# Side-chain recognition between a nanobody and a bacterial cupin

The target was a bacterial cupin, possibly one domain of the full protein.

Target sequence: MNNETIIKDPSSSDTGWEFLDGSTRSAVNLRTSFVGIGTYRPGWRWSEHVGKQTGKPSENHIGYILSGSFIVKSANGEESVVGPSEAFELAPGHDAWVNGDQPCVALDFGCNEKHEL

Starting nanobody, numbered sequentially rather than by an antibody scheme: EVQLVESGGGLVKPGGSLRLSCAASGFTSSPAVMAWFRQAPGKEREFVSAIPGSSITSYADSVKGRFTISRDNAKNSLYLQMNSLRAEDTAVYYCAADEDSGWYPPEEDTFDYWGQGTLVTVSS

Backbone model:
Amino acid sequence: MNNETIIKDPSSSDTGWEFLDGSTRSAVNLRTSFVGIGTYRPGWRWSEHVGKQTGKPSENHIGYILSGSFIVKSANGEESVVGPSEAFELAPGHDAWVNGDQPCVALDFGCNEKHEL
Amino acid sequence: EVQLVESGGGLVKPGGSLRLSCAASGFTSSPAVMAWFRQAPGKEREFVSAIPGSSITSYADSVKGRFTISRDNAKNSLYLQMNSLRAEDTAVYYCAADEDSGWYPPEEDTFDYWGQGTLVTVSS
Repeated sequence: MNNETIIKDPSSSDTGWEFLDGSTRSAVNLRTSFVGIGTYRPGWRWSEHVGKQTGKPSENHIGYILSGSFIVKSANGEESVVGPSEAFELAPGHDAWVNGDQPCVALDFGCNEKHEL
Repeated sequence: EVQLVESGGGLVKPGGSLRLSCAASGFTSSPAVMAWFRQAPGKEREFVSAIPGSSITSYADSVKGRFTISRDNAKNSLYLQMNSLRAEDTAVYYCAADEDSGWYPPEEDTFDYWGQGTLVTVSS
């Protein structure tokens, strides 16, 4: 089994995404997980900048806010504010958008291996 | 049966342009991610560009600003406009697709479907 230490900078990935509004997200793969970092401009909204573009619903999502804040909306309509130094886990069917007029910088995480079963 | 068929490769001089196409068939619905990879002689296959959905784009640094990826989900077609071609762009270009959207960087082993490739040669 591979036990080497893996060190990468998510912000220097050459596979980063650019959204229609100029927000960006880049990510790296570690052994079992990915780590993404995004800079989301005021006006960025998951349903507009991802959901409409892919035609796919949102999925479970784990993240951590470095600066700024998001408003997150669960599938049942409940809204919450997530701000700096807060971790979050969003259930499938959520929406999210930048809160206020400052950019939101956030990490996101997940499994990068296909599940067997 | 899923198939990806590339076309549009050929011989071009440095500074020239080519447009690659990839026709996808056999998918029940549009793939979540489509991508281009390339393999130069004697080298490993490397990422070129990906397009999840219709307007989110990703490019390798070596092609950014010169290549433009696009797709037409109604036709299940993927395109790569290659401008300002250089000798180091010489490679077999492969179309790839995955039915699941991934928030992780696309790597060769994450794509389930591949075309046979189209050769691009950039030579004076």

All structures were computed, and every effect on binding is a prediction drawn from them, not a measurement.

## 1. Ser101 and Pro106

With alanine in place of Ser101 and serine in place of Pro106, both in the binder's CDR3, the call was that predicted binding went up. Ser101 had lacked a steady partner, whereas Ala101 rested against target Thr54, a reasonable setting for a methyl group. Pro106 had grazed target Thr15, and Ser106 brushed Trp17 as well. Binder Ser55 also gained a backbone hydrogen bond to target Gln53. Neither mutation could be credited alone, and both entered the baseline, the best design so far.

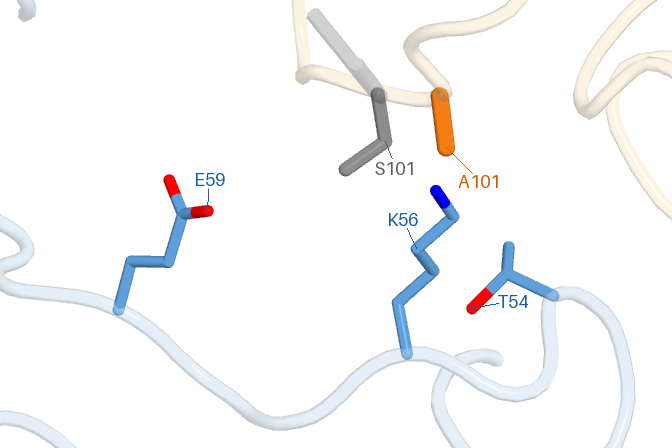
Alanine in place of Ser101 near target Thr54, Lys56 and Glu59, with the old side chain gray, the new one orange and target residues blue. The close-ups each come from a single predicted structure, whose polar contacts are dashed; the text counts only contacts that most of the models share.

## 2. Ser55 and Tyr104

This candidate was modeled with glycine in place of Ser55 in CDR2 and phenylalanine in place of Tyr104 in CDR3, and binding appeared severely impaired. Ser55 had touched target Leu20 and hydrogen-bonded to Gln53, while Tyr104 had lain against target Phe34 and Asn112. The candidate could not be placed reliably. Either lost hydroxyl, or glycine's flexibility, might have been responsible, and both mutations were dropped.

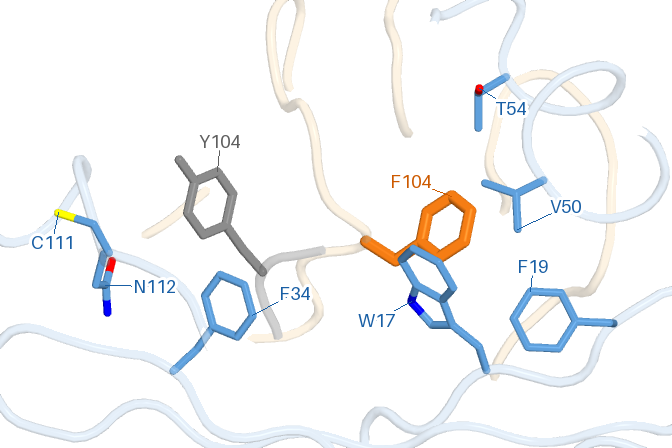
Phenylalanine in place of Tyr104, laid onto the earlier pose, with target residues including Phe34 and Asn112.

## 3. Thr57 and Trp103

For this binder, methionine in place of Thr57 in CDR2 with phenylalanine in place of Trp103 in CDR3 greatly hindered predicted binding. Thr57 had shared a backbone hydrogen bond with target Glu18. Trp103 had nestled among target Trp17, Arg25, Phe34, Val50 and His61, its backbone bonding to Arg25. No dependable pose emerged, and the baseline stood. The smaller ring was a plausible cause, although the pairing left that unproven.

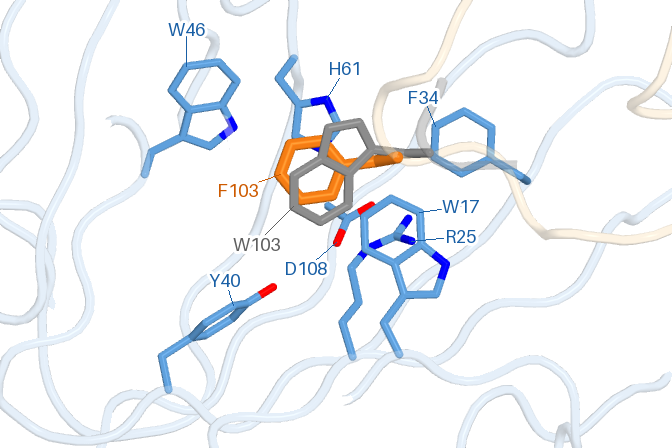
Phenylalanine in place of Trp103, with target residues including Trp17, Arg25, Phe34 and His61.

## 4. Glutamine at position 103

Glutamine in place of binder Trp103 registered as a large predicted regression from the baseline. Where the indole had met a broad, partly aromatic surface, the model now found no convincing arrangement. A flexible polar amide probably could not replace that packing, and tryptophan stayed.

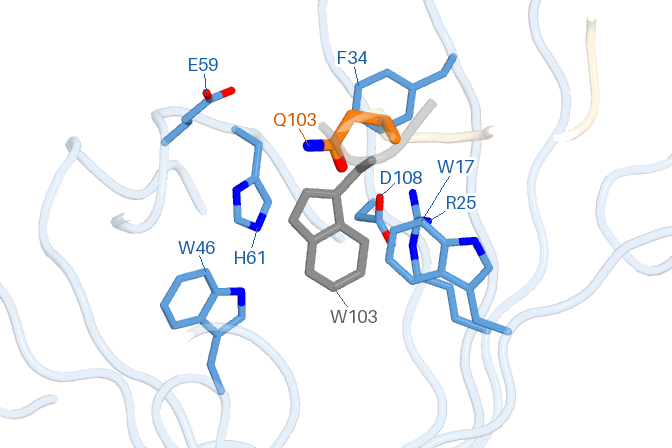
Glutamine in place of Trp103, with target residues including Trp17, Arg25, Phe34 and His61.

## 5. Tyrosine at position 103

Given tyrosine in place of binder Trp103, the model expected sharply diminished binding. Tyrosine kept the backbone bond to target Arg25 and the packing with Phe34 and His61. It exchanged packing against target Trp17, Arg25 and Val50 for Trp46 and Glu59, hydrogen-bonding to the latter's backbone.

Elsewhere, binder Ser29, Ser30 and Ala32 reached target Lys56, while binder Ser55 lost its backbone bond to target Gln53. The new contacts did not compensate, suggesting that the site favored the indole's size and shape over aromaticity alone. The baseline was retained.

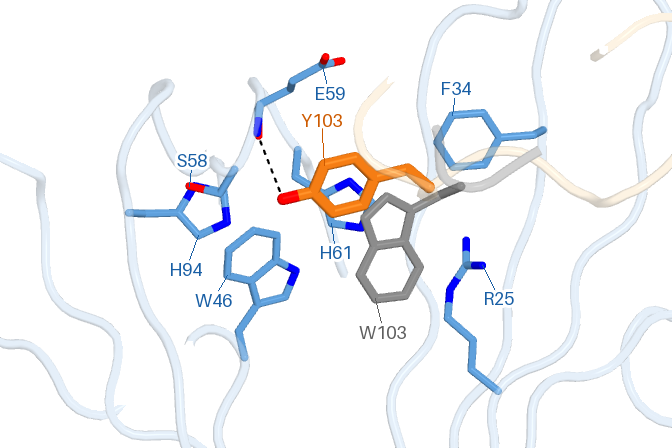
Tyrosine in place of Trp103, with target residues including Arg25, Phe34, Trp46, Glu59 and His61.

## 6. Thr57 and Asp112

For histidine in place of Thr57 and tyrosine in place of Asp112 in the binder, the call was that predicted binding went down. His57 preserved the backbone bond with target Glu18. In CDR3, Asp112's salt bridge to target Lys114 gave way to tyrosine packing against target His115, and binder Trp103 lost touch with target Trp17. Losing the charge pair may have mattered, but its effect was not isolated. Neither mutation was kept.

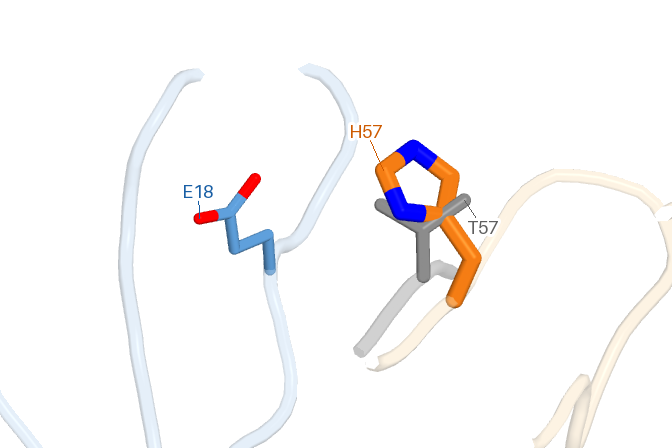
Histidine in place of Thr57, beside target Glu18.

## 7. Pro52

Tyrosine in place of Pro52, in the binder's CDR2, appeared in the model to enhance binding. Both residues lay against target Trp17, but the aromatic ring probably offered it a broader surface. Binder Pro105 picked up a backbone hydrogen bond to target Asn29, while binder Ser55 lost its backbone bond to target Gln53. Tyr52 joined the baseline.

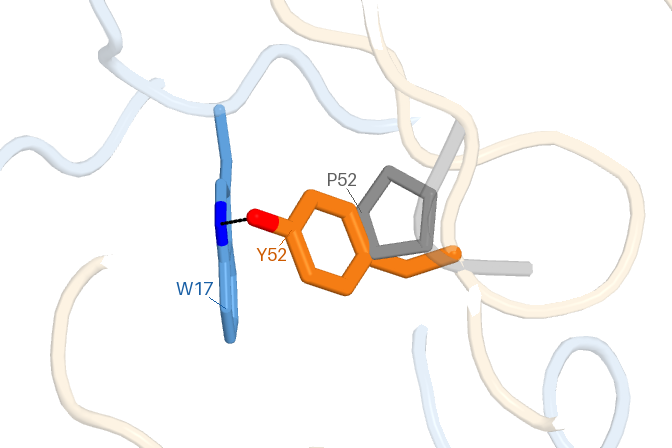
Tyrosine in place of Pro52, beside target Trp17.

## 8. Ser54

In the same binder loop, valine in place of Ser54 helped predicted binding. The backbone hydrogen bond with target Gln53 survived, while the serine side chain's hydrogen bond to that residue was replaced by packing. Binder Ser58 also settled against target Thr15. Glutamine has methylene groups beneath its polar tip, which may explain why a nonpolar neighbor suited it. Val54 was carried forward.

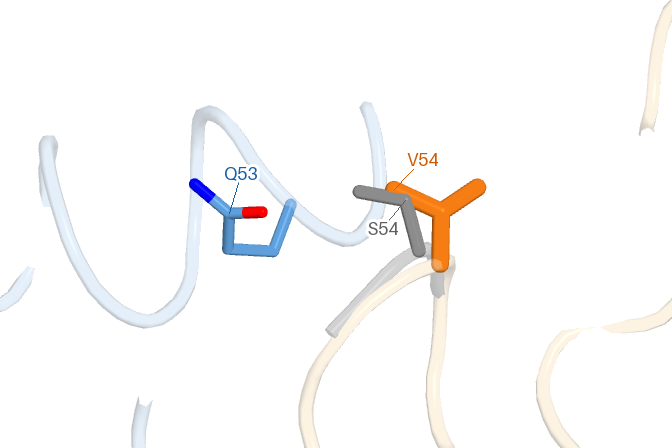
Valine in place of Ser54, beside target Gln53.

## 9. Glu107

Leucine in place of Glu107, in the binder's CDR3, registered essentially no predicted change from the baseline. A hydrogen bond to target Asn29 was traded for packing against Thr15 and Trp17, and binder Ser58 ceased to pack against target Thr15. Gains and losses seemed to cancel, and glutamate remained.

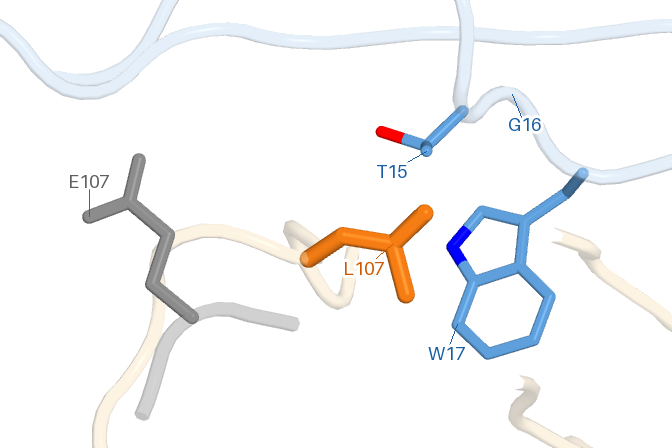
Leucine in place of Glu107 near target Thr15, Gly16 and Trp17, with the old binder laid onto the new pose.

## 10. Ser58

Given isoleucine in place of Ser58 in the binder's CDR2, the model expected much weaker binding. Serine had hydrogen-bonded to the backbone of target Thr15 and Gly16 while touching Thr15 and Trp17. Isoleucine only packed against Gly16 and Trp17, and the binder's framework Phe47 lost contact with target Thr15. This stretch of backbone apparently called for a small hydrogen-bonding partner, and Ser58 stayed.

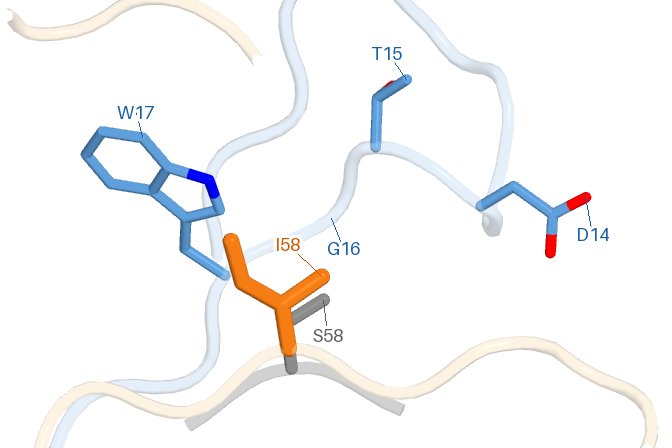
Isoleucine in place of Ser58, with target Asp14, Thr15, Gly16 and Trp17.

## 11. Val33

The call for phenylalanine in place of Val33, in the binder's CDR1, was that predicted binding fell. Either side chain met target Trp17, so the ring added no partner, and binder Ser58 lost its packing against target Thr15. Extra bulk may have disturbed the neighboring fit. Valine was retained.

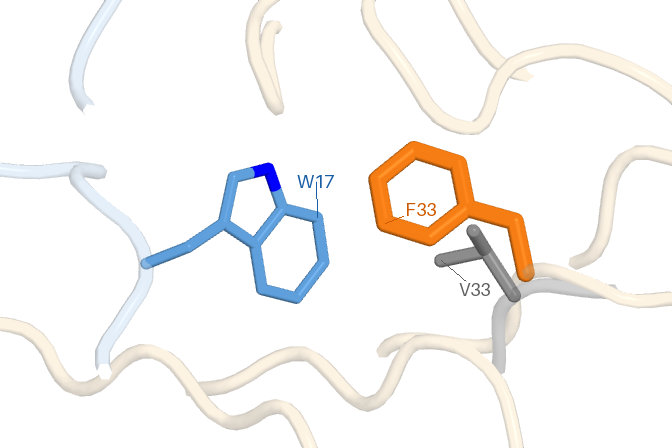
Phenylalanine in place of Val33, beside target Trp17.

## 12. Asp98

When arginine in place of Asp98 was modeled in the binder's CDR3, binding appeared largely unaffected. Asp98 had formed a salt bridge with target Lys114 in the starting design, but had no steady contact in this baseline, and arginine found none either. That probably explained why charge reversal was tolerated. Target Trp17 gained contact with binder Trp103 and lost it with Ala50. The mutation was not adopted.

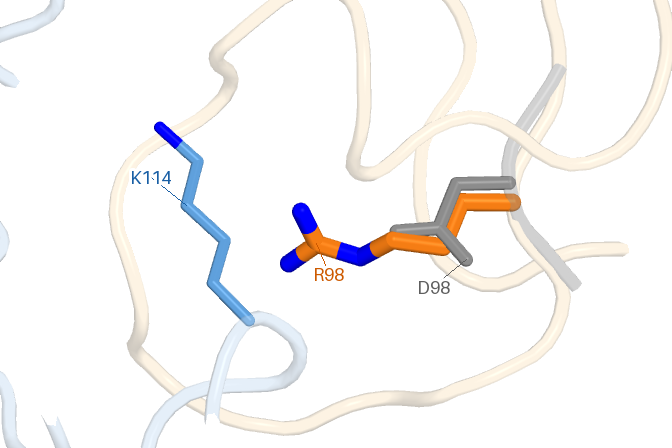
Arginine in place of Asp98, shown with target Lys114.

## 13. Tyr52

For this binder, threonine in place of Tyr52 severely hindered predicted binding. In the baseline, tyrosine had spanned target Trp17 and Thr54, whereas threonine yielded no trustworthy pose. Since proline had also supported a complex, the site seemed to prefer a ring's nonpolar face to a short polar branch. Tyr52 stayed.

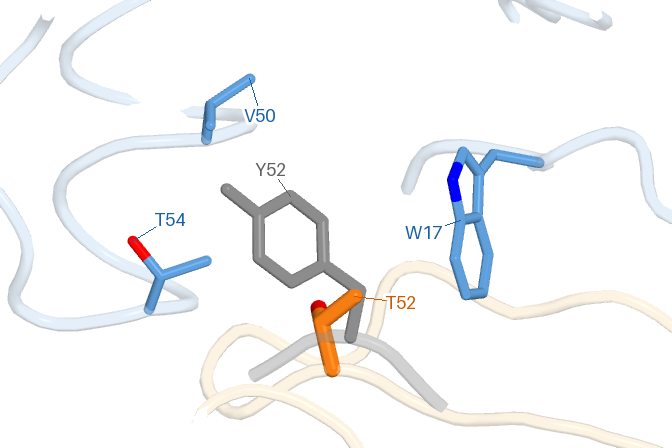
Threonine in place of Tyr52, laid onto the earlier pose, with target Trp17, Val50 and Thr54.

## 14. Tyrosine at position 56

Tyrosine in place of Ile56, in the binder's CDR2, marked a steep predicted regression from the baseline. Isoleucine had fitted among target Trp17, Phe19 and Gln53, but the candidate's placement was uncertain. Tyrosine may have been too long or too polar for that space, and it was discarded.

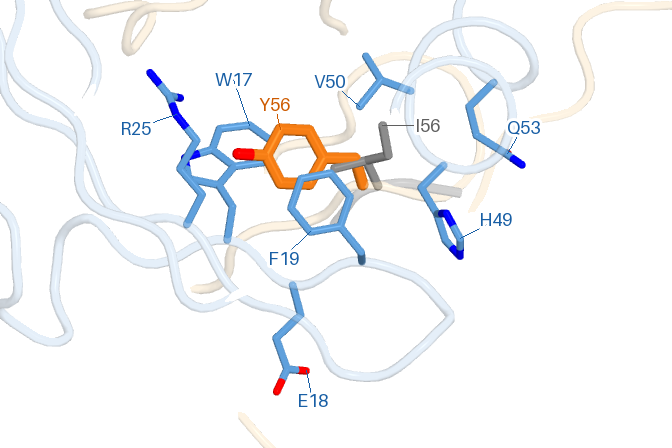
Tyrosine in place of Ile56, with target residues including Trp17, Phe19 and Gln53.

## 15. Glycine at position 56

Given glycine in place of binder Ile56, the model expected greatly diminished binding. Isoleucine's packing dwindled to glancing contact with target Trp17 and Glu18. Binder Ala50, Tyr52 and Ser55 also lost their packing against target Trp17, Thr54 and Gln53, respectively.

New hydrogen bonds from binder Ser29 and Ser30 to target Lys56, and contact between binder Ala32 and target Thr54, did not make up the loss. Together with the tyrosine result, this suggested a space suited to a medium-sized hydrophobic side chain. Ile56 remained.

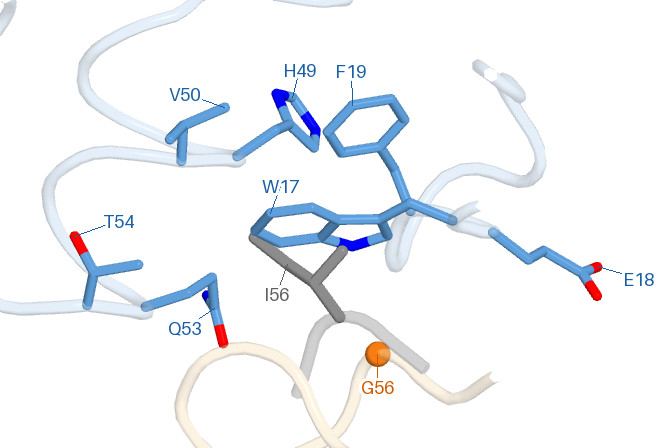
Glycine in place of Ile56, with target residues including Trp17, Glu18, Phe19 and Gln53.

## The resulting design

Candidate 8 was the best overall, with a confidently modeled interface and predicted binding far better than at the start. It carried tyrosine in place of Pro52, valine in place of Ser54, alanine in place of Ser101 and serine in place of Pro106.

Final sequence: EVQLVESGGGLVKPGGSLRLSCAASGFTSSPAVMAWFRQAPGKEREFVSAIYGVSITSYADSVKGRFTISRDNAKNSLYLQMNSLRAEDTAVYYCAADEDAGWYPSEEDTFDYWGQGTLVTVSS

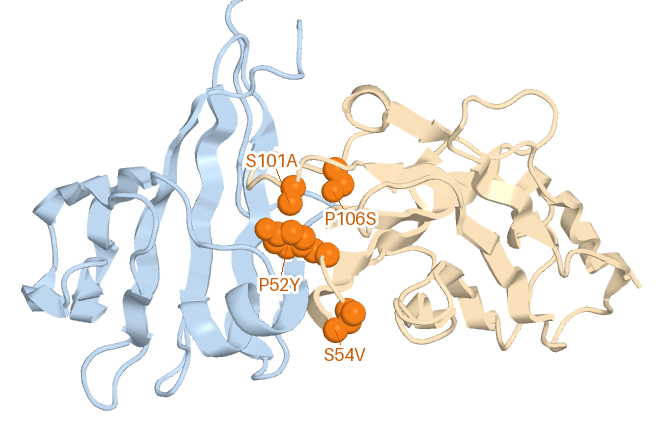
The whole final complex, with the target pale blue, the binder pale orange and side chains that differ from the start as orange spheres.

## What the target wanted

The predictions favored an interface carried by CDR2 and CDR3. In the binder's CDR2, they preferred an aromatic ring at 52 against target Trp17, a compact nonpolar residue at 54 against target Gln53, and isoleucine at 56 beside target Trp17 and Phe19. Binder position 57 paired with target Glu18 through its backbone, while 58 favored a small hydroxyl side chain for the backbone of target Thr15 and Gly16.

In CDR3, the predictions favored tryptophan at 103 against target Arg25, Phe34, Val50 and His61. Support for binder Ala101, Tyr104, Ser106 and an acidic residue at 112, as for Ser55 in CDR2, came only from paired mutations. Positions 98 and 107 each tolerated the one replacement tried.

The changes to avoid, on these predictions, were replacing binder Trp103, putting threonine at 52, adding bulk at 33 or 58, and making position 56 much larger or smaller.